Engineer: The target is a PaaI family thioesterase: MKGAGGPTAEAASFSSEASGTMSPDELNALVQRQFPDYAACRVTDASGTHLLMEADGTRLRTRPGGTISGPEQAGLVDLAAFLLINARLGRSTPMALTTSLQISYLNRPRPGLLRTHARMAKFGRRLCVVLAELSDEAGDLAASATVTYSVPPADAGRLTG

The starting design is a 63-residue minibinder: NEYEEFFRKLGITTKEDALEMAEELLDAMQNPEFRANYTDEQFEAQLFMYQKAAEYLREELAR

In silico complex, binder last:
Amino acid sequence: MKGAGGPTAEAASFSSEASGTMSPDELNALVQRQFPDYAACRVTDASGTHLLMEADGTRLRTRPGGTISGPEQAGLVDLAAFLLINARLGRSTPMALTTSLQISYLNRPRPGLLRTHARMAKFGRRLCVVLAELSDEAGDLAASATVTYSVPPADAGRLTG
Amino acid sequence: NEYEEFFRKLGITTKEDALEMAEELLDAMQNPEFRANYTDEQFEAQLFMYQKAAEYLREELAR
Repeated sequence: MKGAGGPTAEAASFSSEASGTMSPDELNALVQRQFPDYAACRVTDASGTHLLMEADGTRLRTRPGGTISGPEQAGLVDLAAFLLINARLGRSTPMALTTSLQISYLNRPRPGLLRTHARMAKFGRRLCVVLAELSDEAGDLAASATVTYSVPPADAGRLTG
Repeated sequence: NEYEEFFRKLGITTKEDALEMAEELLDAMQNPEFRANYTDEQFEAQLFMYQKAAEYLREELAR
């Protein structure tokens, strides 16, 4: 746990005095509460500009032939992008919406530990762009993605226009 | 108008915020890494749409 007494305990509150990034522990708690289908995932590092997430690939769906399915890979990169945006904002942002996910499947990962590396390519007031790479346990690149999100501005709240 | 409706569905309810998002995306699209996972056709279609949306919104805000 972060323990800094920071505003992260108020990440569920729009009007909190949040001023830092969300920690991996806070992001993992968010996943357990809001994304139970991603219980196989764990954030291991988050800095507001990048995020590392592991997934237990033995718990993910496979295609015929035993490799991790494309939709599972797309879900992992999308979740990592969302979590990086939350980490950077220092708060949960349930109104953030994926507006585009462009993914290239480069190899066929087998079940095993999967790693997603996400980095912030654009952090705008209304738009975030995240570049994500999914690799297998051996470090081989399985997928590469460009993910765009619309986000509500912090000072306008999500409902004041 | 179709551009205003598009942004409204994304939770963006003012023309100022919609223009800001469109301009931010157009700026991001100048980065070669952005288009690495796009086909040329996908990239050009998205570029055209956001350029037209920004043009429309600038005109609306100048009135």

Where do they meet?

Analyst: On the target's strands and an adjoining loop. The target offers basic Arg119, Lys122, Arg125 and Arg126, hydrophobic Leu127, Val129 and Leu131, and a polar patch around Gln102 and Thr146. All structures and outcomes here are computed, not measured.

Engineer: Does Gly11Asp, in the loop after helix 1, make a better or worse binder?

Analyst: Neither; predicted binding is comparable, so glycine stays. It grazes target Arg126, whereas aspartate grazes target Met95. Binder Leu10 also loses its backbone hydrogen bond to target Ser150.

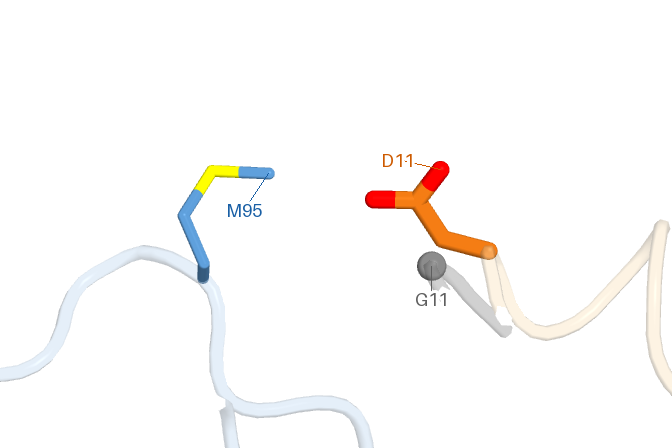
Gly11Asp beside target Met95, with the old residue gray, the new orange and the target blue. Dashes in these pictures mark polar contacts in a single prediction; the text goes by what most predictions agree on, which may be fewer bonds.

Engineer: Would Glu24Asp, in helix 2, bind any differently?

Analyst: Yes, more strongly in the prediction, and it becomes the current lead. Glutamate hydrogen-bonds to the target backbone from Arg125 to Leu127. Aspartate instead forms a salt bridge with target Lys122, still resting against Leu127. The shorter chain probably places its charge better.

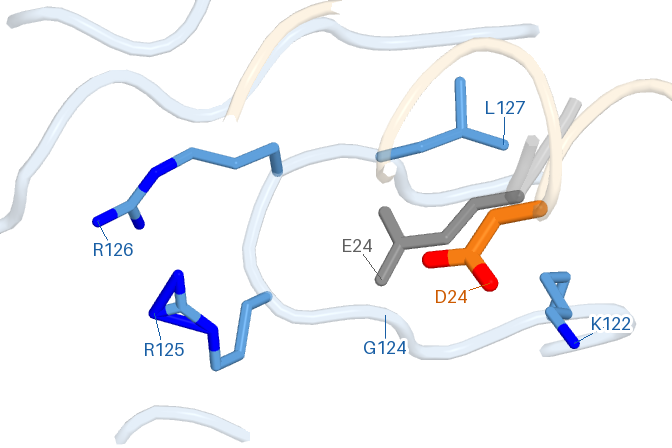
Glu24Asp with target Lys122 and Gly124 through Leu127.

Engineer: Would Glu20Tyr, Asp24Glu and Asp27Tyr, along helix 2, hurt the current lead's grip?

Analyst: Yes, predicted binding weakens sharply, with no reliable placement. The original acids pair with target Arg125 and Lys122, so losing charge is a plausible cause, though no single mutation can be blamed.

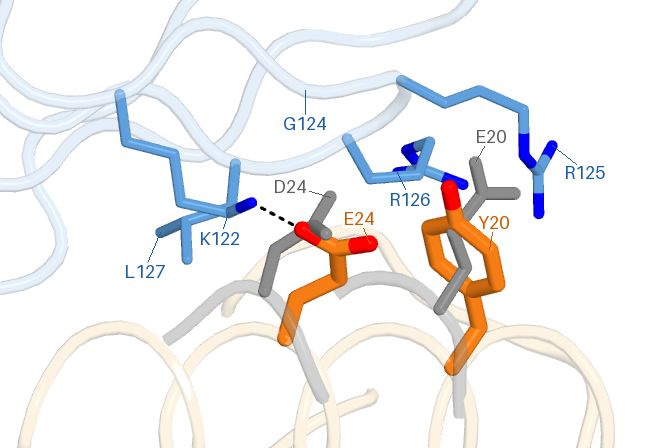
Asp24Glu and Glu20Tyr near target Lys122, Arg125 and Arg126.

Engineer: Is a candidate with Asp24Tyr, Leu25Lys and, in helix 4, Gln46Met better or worse?

Analyst: Far worse, as modelled, and its position is uncertain. It removes an acid facing target Lys122 and puts charge where leucine met target Leu127; either could hurt. Binder Gln46 only brushed target Ser100.

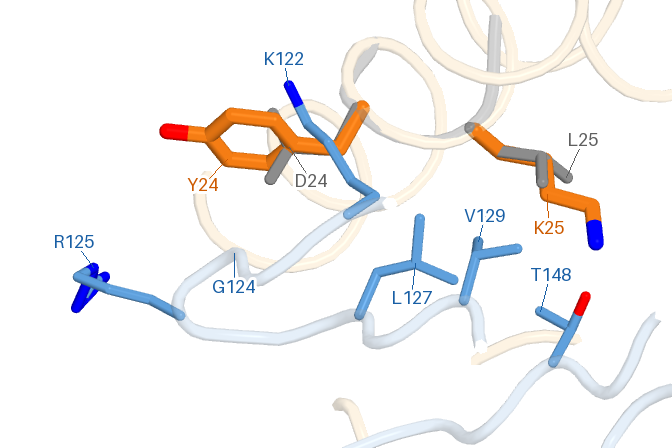
Asp24Tyr and Leu25Lys overlaid on the earlier pose, near target Lys122 and Leu127.

Engineer: Would Leu10Ile in helix 1, with Thr39Ser in a loop, alter binding?

Analyst: Yes, it is predicted to strengthen, and both join the current lead. Isoleucine keeps the contact with target Thr99 and the backbone hydrogen bond to Ser150, and adds packing against Ser150. Binder position 39 has no lasting contact either way, so branched isoleucine is the likelier contributor, though it isn't isolated.

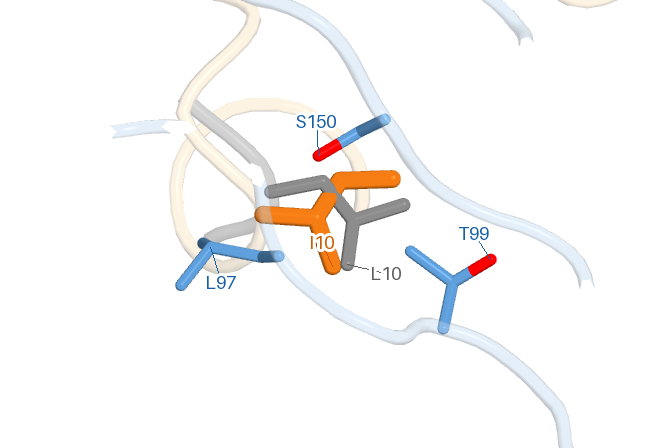
Leu10Ile with target Leu97, Thr99 and Ser150.

Engineer: Would Asn37Gln, in the loop after helix 3, hurt the grip?

Analyst: Yes, predicted binding falls steeply, leaving no trustworthy pose. Asparagine hydrogen-bonds to target Ser104, Ser144 and Thr146, and an extra methylene may push the amide out of register.

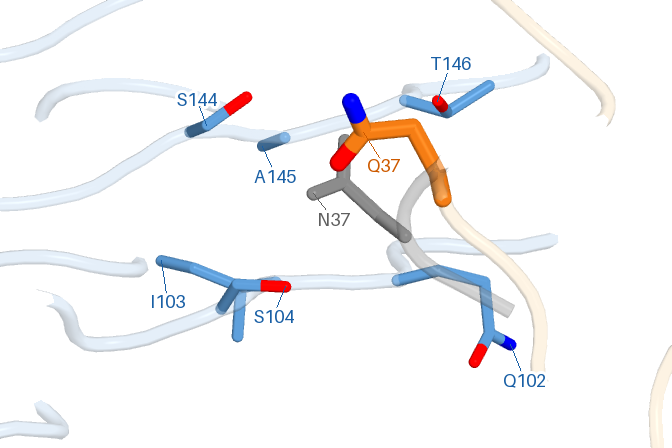
Asn37Gln overlaid on the earlier pose, near target Ser104, Ser144 and Thr146.

Engineer: Do Gly11Val, Asn37Glu and helix 2's Asp17Leu make a better or worse binder?

Analyst: A much worse one in the prediction, without a dependable placement. Leucine cannot keep aspartate's salt bridge to target Arg126, and glutamate lacks asparagine's hydrogen-bond donor. Valine may also strain the binder's loop.

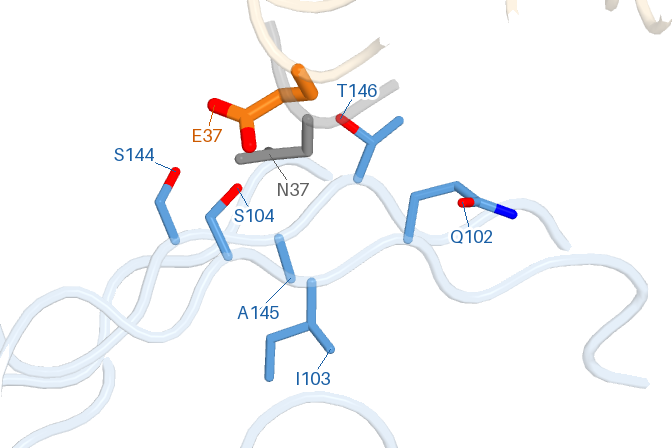
Asn37Glu overlaid on the earlier pose, near target Ser104, Ser144 and Thr146.

Engineer: Would Leu25Ala with helix 3's Glu33Lys bind differently?

Analyst: Yes, far more weakly, as computed. Alanine hardly reaches target Leu127, where leucine packed. Lysine still meets target Leu131 but replaces a salt bridge to Arg119 with like charges side by side. Both probably cost something.

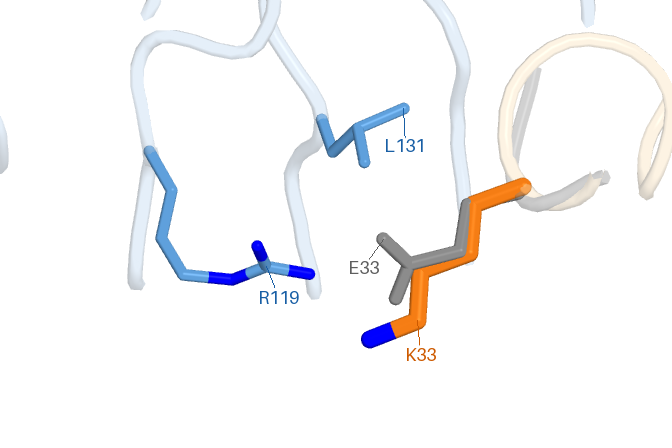
Glu33Lys with target Arg119 and Leu131.

Engineer: Would Met21Phe and Leu25Met in helix 2, plus Gln42His in helix 4, loosen the grip?

Analyst: No, the predicted grip improves, and all three enter the current lead. Phenylalanine keeps the contacts with target Arg126, Leu127 and Ser150. Binder Met25 reaches target Thr148 as well as Leu127, and histidine turns a glancing contact with target Gln102 into a hydrogen bond. Binder Gly11 gains a backbone hydrogen bond to target Arg126. Fuller packing and new bonds may share the credit.

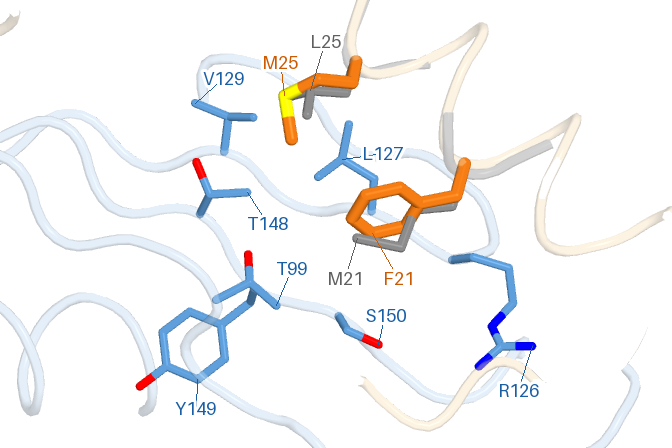
Met21Phe and Leu25Met with target Arg126, Leu127, Thr148 and Ser150.

Engineer: Is Phe21Tyr with the loop mutations Ile12Phe and Tyr38Ile better or worse?

Analyst: Far worse, by prediction. Binder Phe12 adds contact with target Ser150, and Tyr21 hydrogen-bonds to target Thr99. But Ile38 loses tyrosine's hydrogen bond to target Ser100 and its packing against Thr146, while binder Phe34 loses its backbone bond to that threonine. The losses seem to dominate.

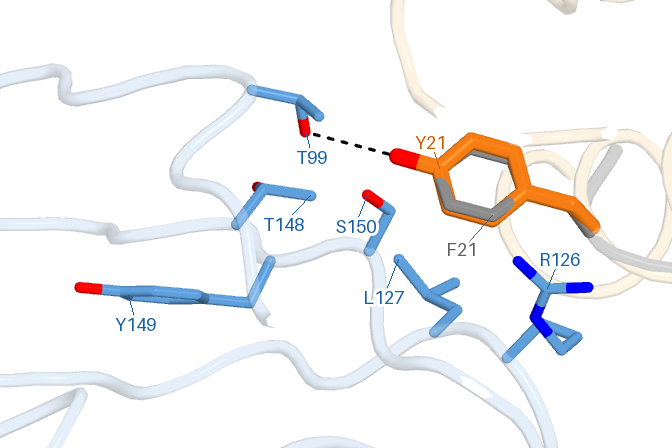
Phe21Tyr with target Thr99, Arg126, Leu127 and Ser150.

Engineer: Would Asn37Gln change binding in this current lead?

Analyst: Yes, it is modelled as weaker. Glutamine keeps the hydrogen bonds to target Ser104 and Ser144 but misses Thr146, again suggesting that asparagine's length fits better.

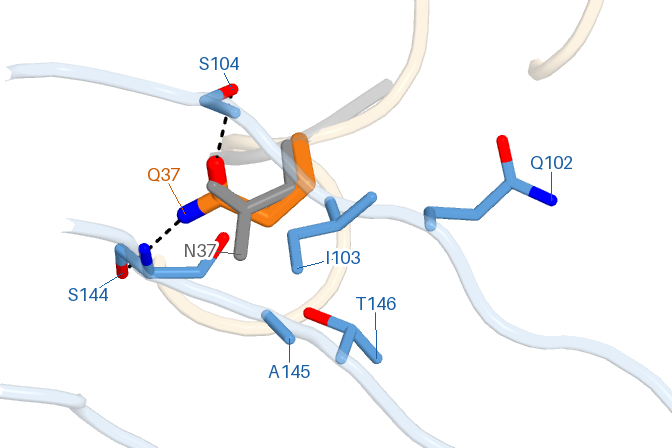
Asn37Gln with target Ser104, Ser144 and Thr146.

Engineer: Would Asp27Glu with Glu33Asp hurt the grip?

Analyst: No, binding is expected to hold steady, and the current lead stays. Their respective salt bridges to target Lys122 and Arg119 survive, though binder position 33 loses contact with target Leu131. Charge appears to matter more than length here.

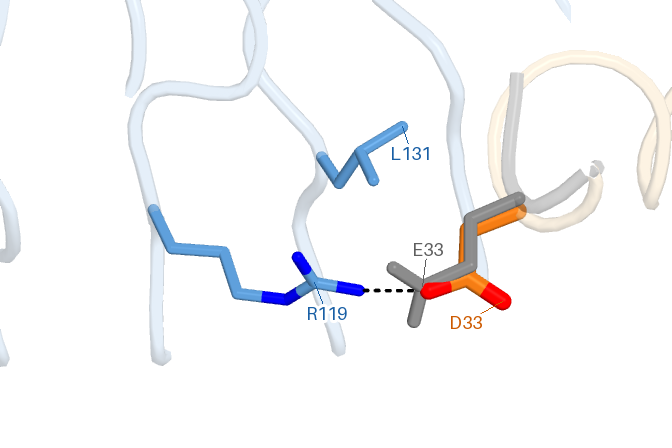
Glu33Asp with target Arg119 and Leu131.

Engineer: Do Ile12Ser, Phe21Tyr and Asp24Trp give a better or worse candidate?

Analyst: A far worse one, as computed, with no convincing pose. Serine offers less surface than the isoleucine lying against target Arg126, and bulky tryptophan cannot form a salt bridge with target Lys122. The three effects can't be separated.

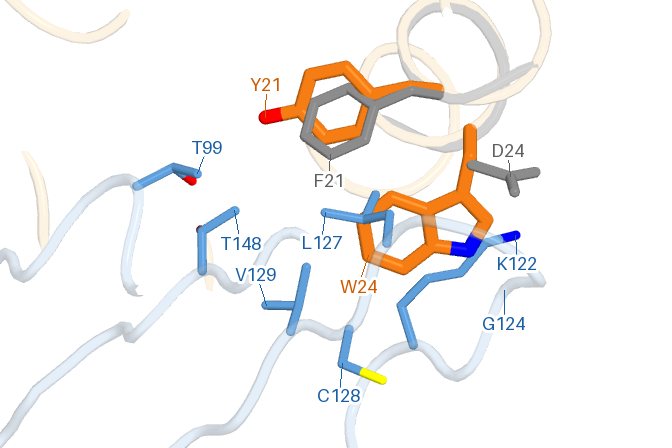
Asp24Trp and Phe21Tyr overlaid on the earlier pose, near target Thr99, Lys122 and Leu127.

Engineer: Would Arg8Lys, in helix 1, bind any differently?

Analyst: No, essentially the same in the prediction, and it isn't kept. Neither side chain makes steady contact with the target.

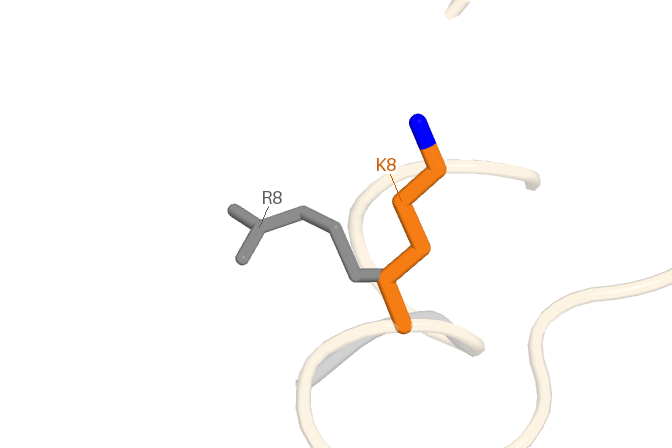
Arg8Lys, with no target residue close enough to draw.

Engineer: Would Asp24Ile hurt the grip?

Analyst: Yes, severely, as modelled, and the binder cannot be placed reliably. This lone mutation removes a salt bridge to target Lys122, suggesting that a hydrophobic side chain cannot replace the acid, even beside target Leu127.

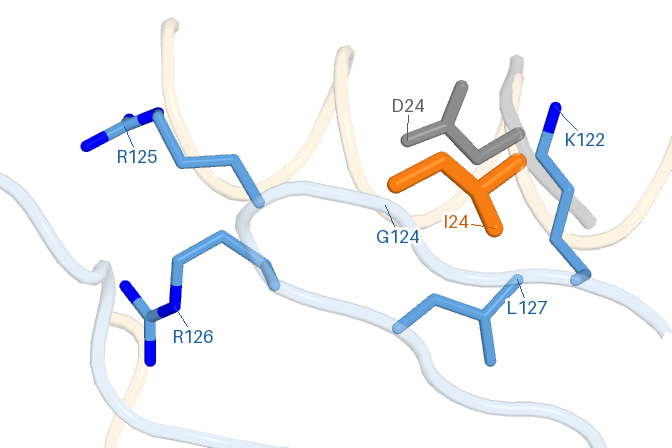
Asp24Ile overlaid on the earlier pose, near target Lys122 and Leu127.

Engineer: Is Asp24Gln with Met25Asn better or worse?

Analyst: Much worse in the prediction, and the binder sits differently. Its Gln24 has no stable contact, and Asn25 hydrogen-bonds to target Gln32. Losing the charge facing target Lys122 and the hydrophobic contact with Leu127 probably unseats helix 2.

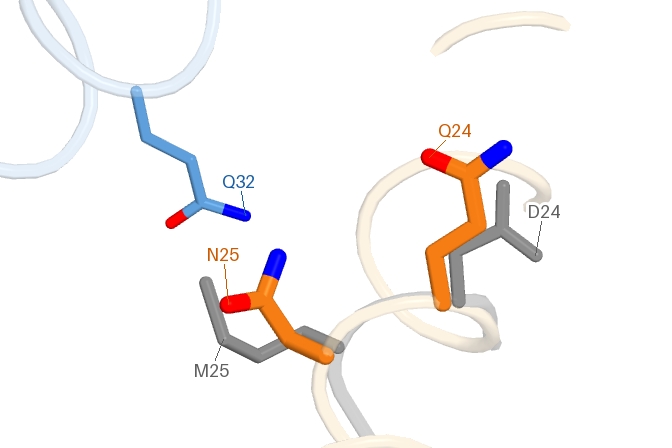
Asp24Gln and Met25Asn with target Gln32, the old binder overlaid on the new pose.

Engineer: Would Asp17Gly with Glu33Met alter binding?

Analyst: Yes, computed binding is far weaker. Glycine gives up salt bridges to target Arg125 and Arg126; methionine keeps contact with target Leu131 but loses the Arg119 bridge. Binder Gly11 and Ile12 also release target Arg126. A new bridge to that arginine from binder Glu20 apparently cannot compensate.

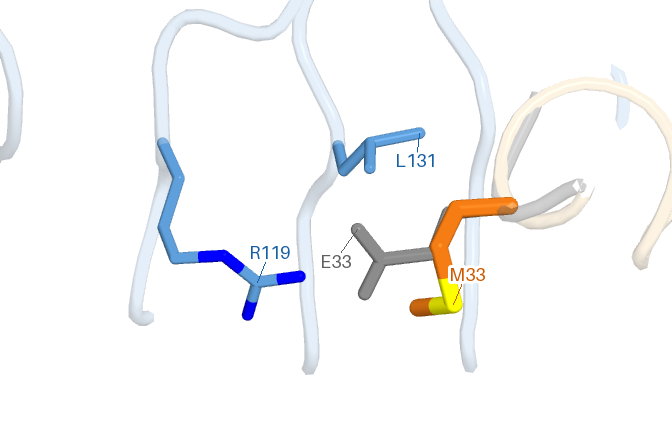
Glu33Met with target Arg119 and Leu131.

Engineer: Would Ile10Thr loosen the grip?

Analyst: Yes, it is predicted to weaken. Threonine retains contact with target Thr99 and the backbone hydrogen bond to Ser150, but not the packing against Ser150. Leucine lacked that too, which suggests the packing matters.

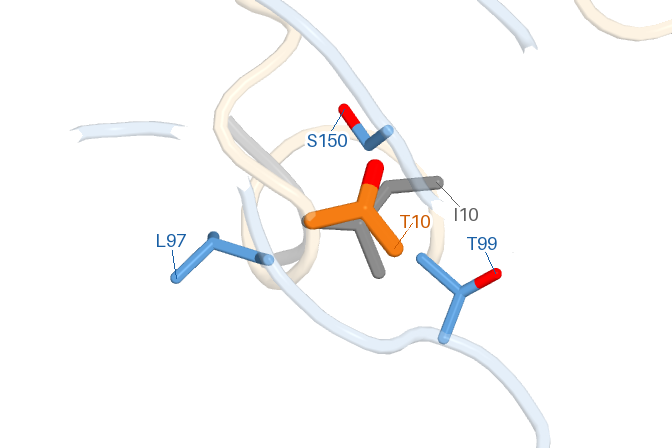
Ile10Thr with target Leu97, Thr99 and Ser150.

Engineer: Does Lys9Trp, in helix 1, make a better or worse binder?

Analyst: Neither; it is modelled as comparable and isn't adopted. Both residues merely skim target Leu97, so the large ring seems to find nothing useful.

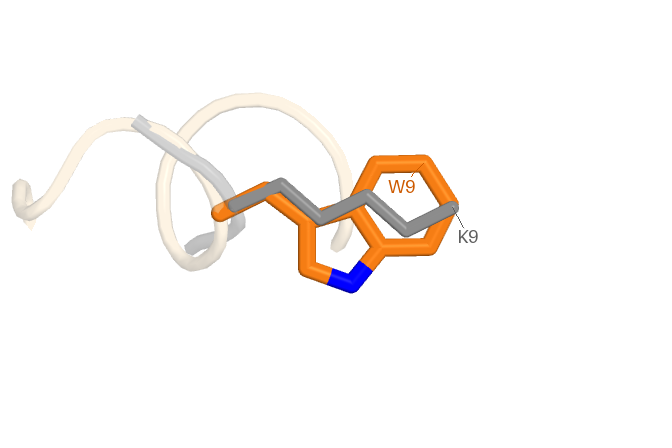
Lys9Trp, with no target residue close enough to draw.

Engineer: Which design is best overall?

Analyst: The one carrying Leu10Ile, Met21Phe, Glu24Asp, Leu25Met, Thr39Ser and Gln42His. It is predicted to bind far better than the start, with a confidently modelled interface.

Its sequence is: NEYEEFFRKIGITTKEDALEFAEDMLDAMQNPEFRANYSDEHFEAQLFMYQKAAEYLREELAR

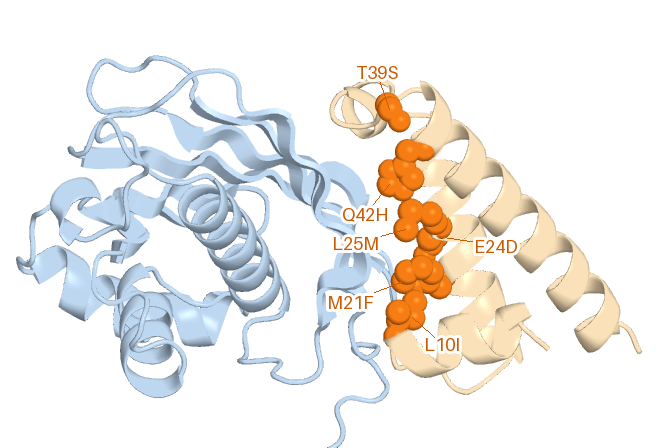
The final complex, with the target pale blue, the binder pale orange and mutated side chains as orange spheres.

Engineer: What does this target want from a binder?

Analyst: The predictions favor acids facing its basic residues: binder Asp17 and Glu20 by target Arg125 and Arg126, Asp24 and Asp27 by target Lys122, and Glu33 by target Arg119. Position 24 prefers short aspartate, whereas 27 and 33 appear to accept either acid.

They also favor hydrophobic packing from binder Ile10, Ile12, Phe21, Met25 and Phe34, across target Thr99, Arg126, Leu127, Val129 and Ser150. The polar patch suits well-placed hydrogen bonds from binder Asn37, Tyr38 and His42, though several of these preferences rest on combined mutations.

They argue against a neutral residue at binder position 24, small or polar ones at 25, lengthening 37, and stripping or reversing the interface's negative charges. The mutations at peripheral positions 8 and 9 offer no predicted gain.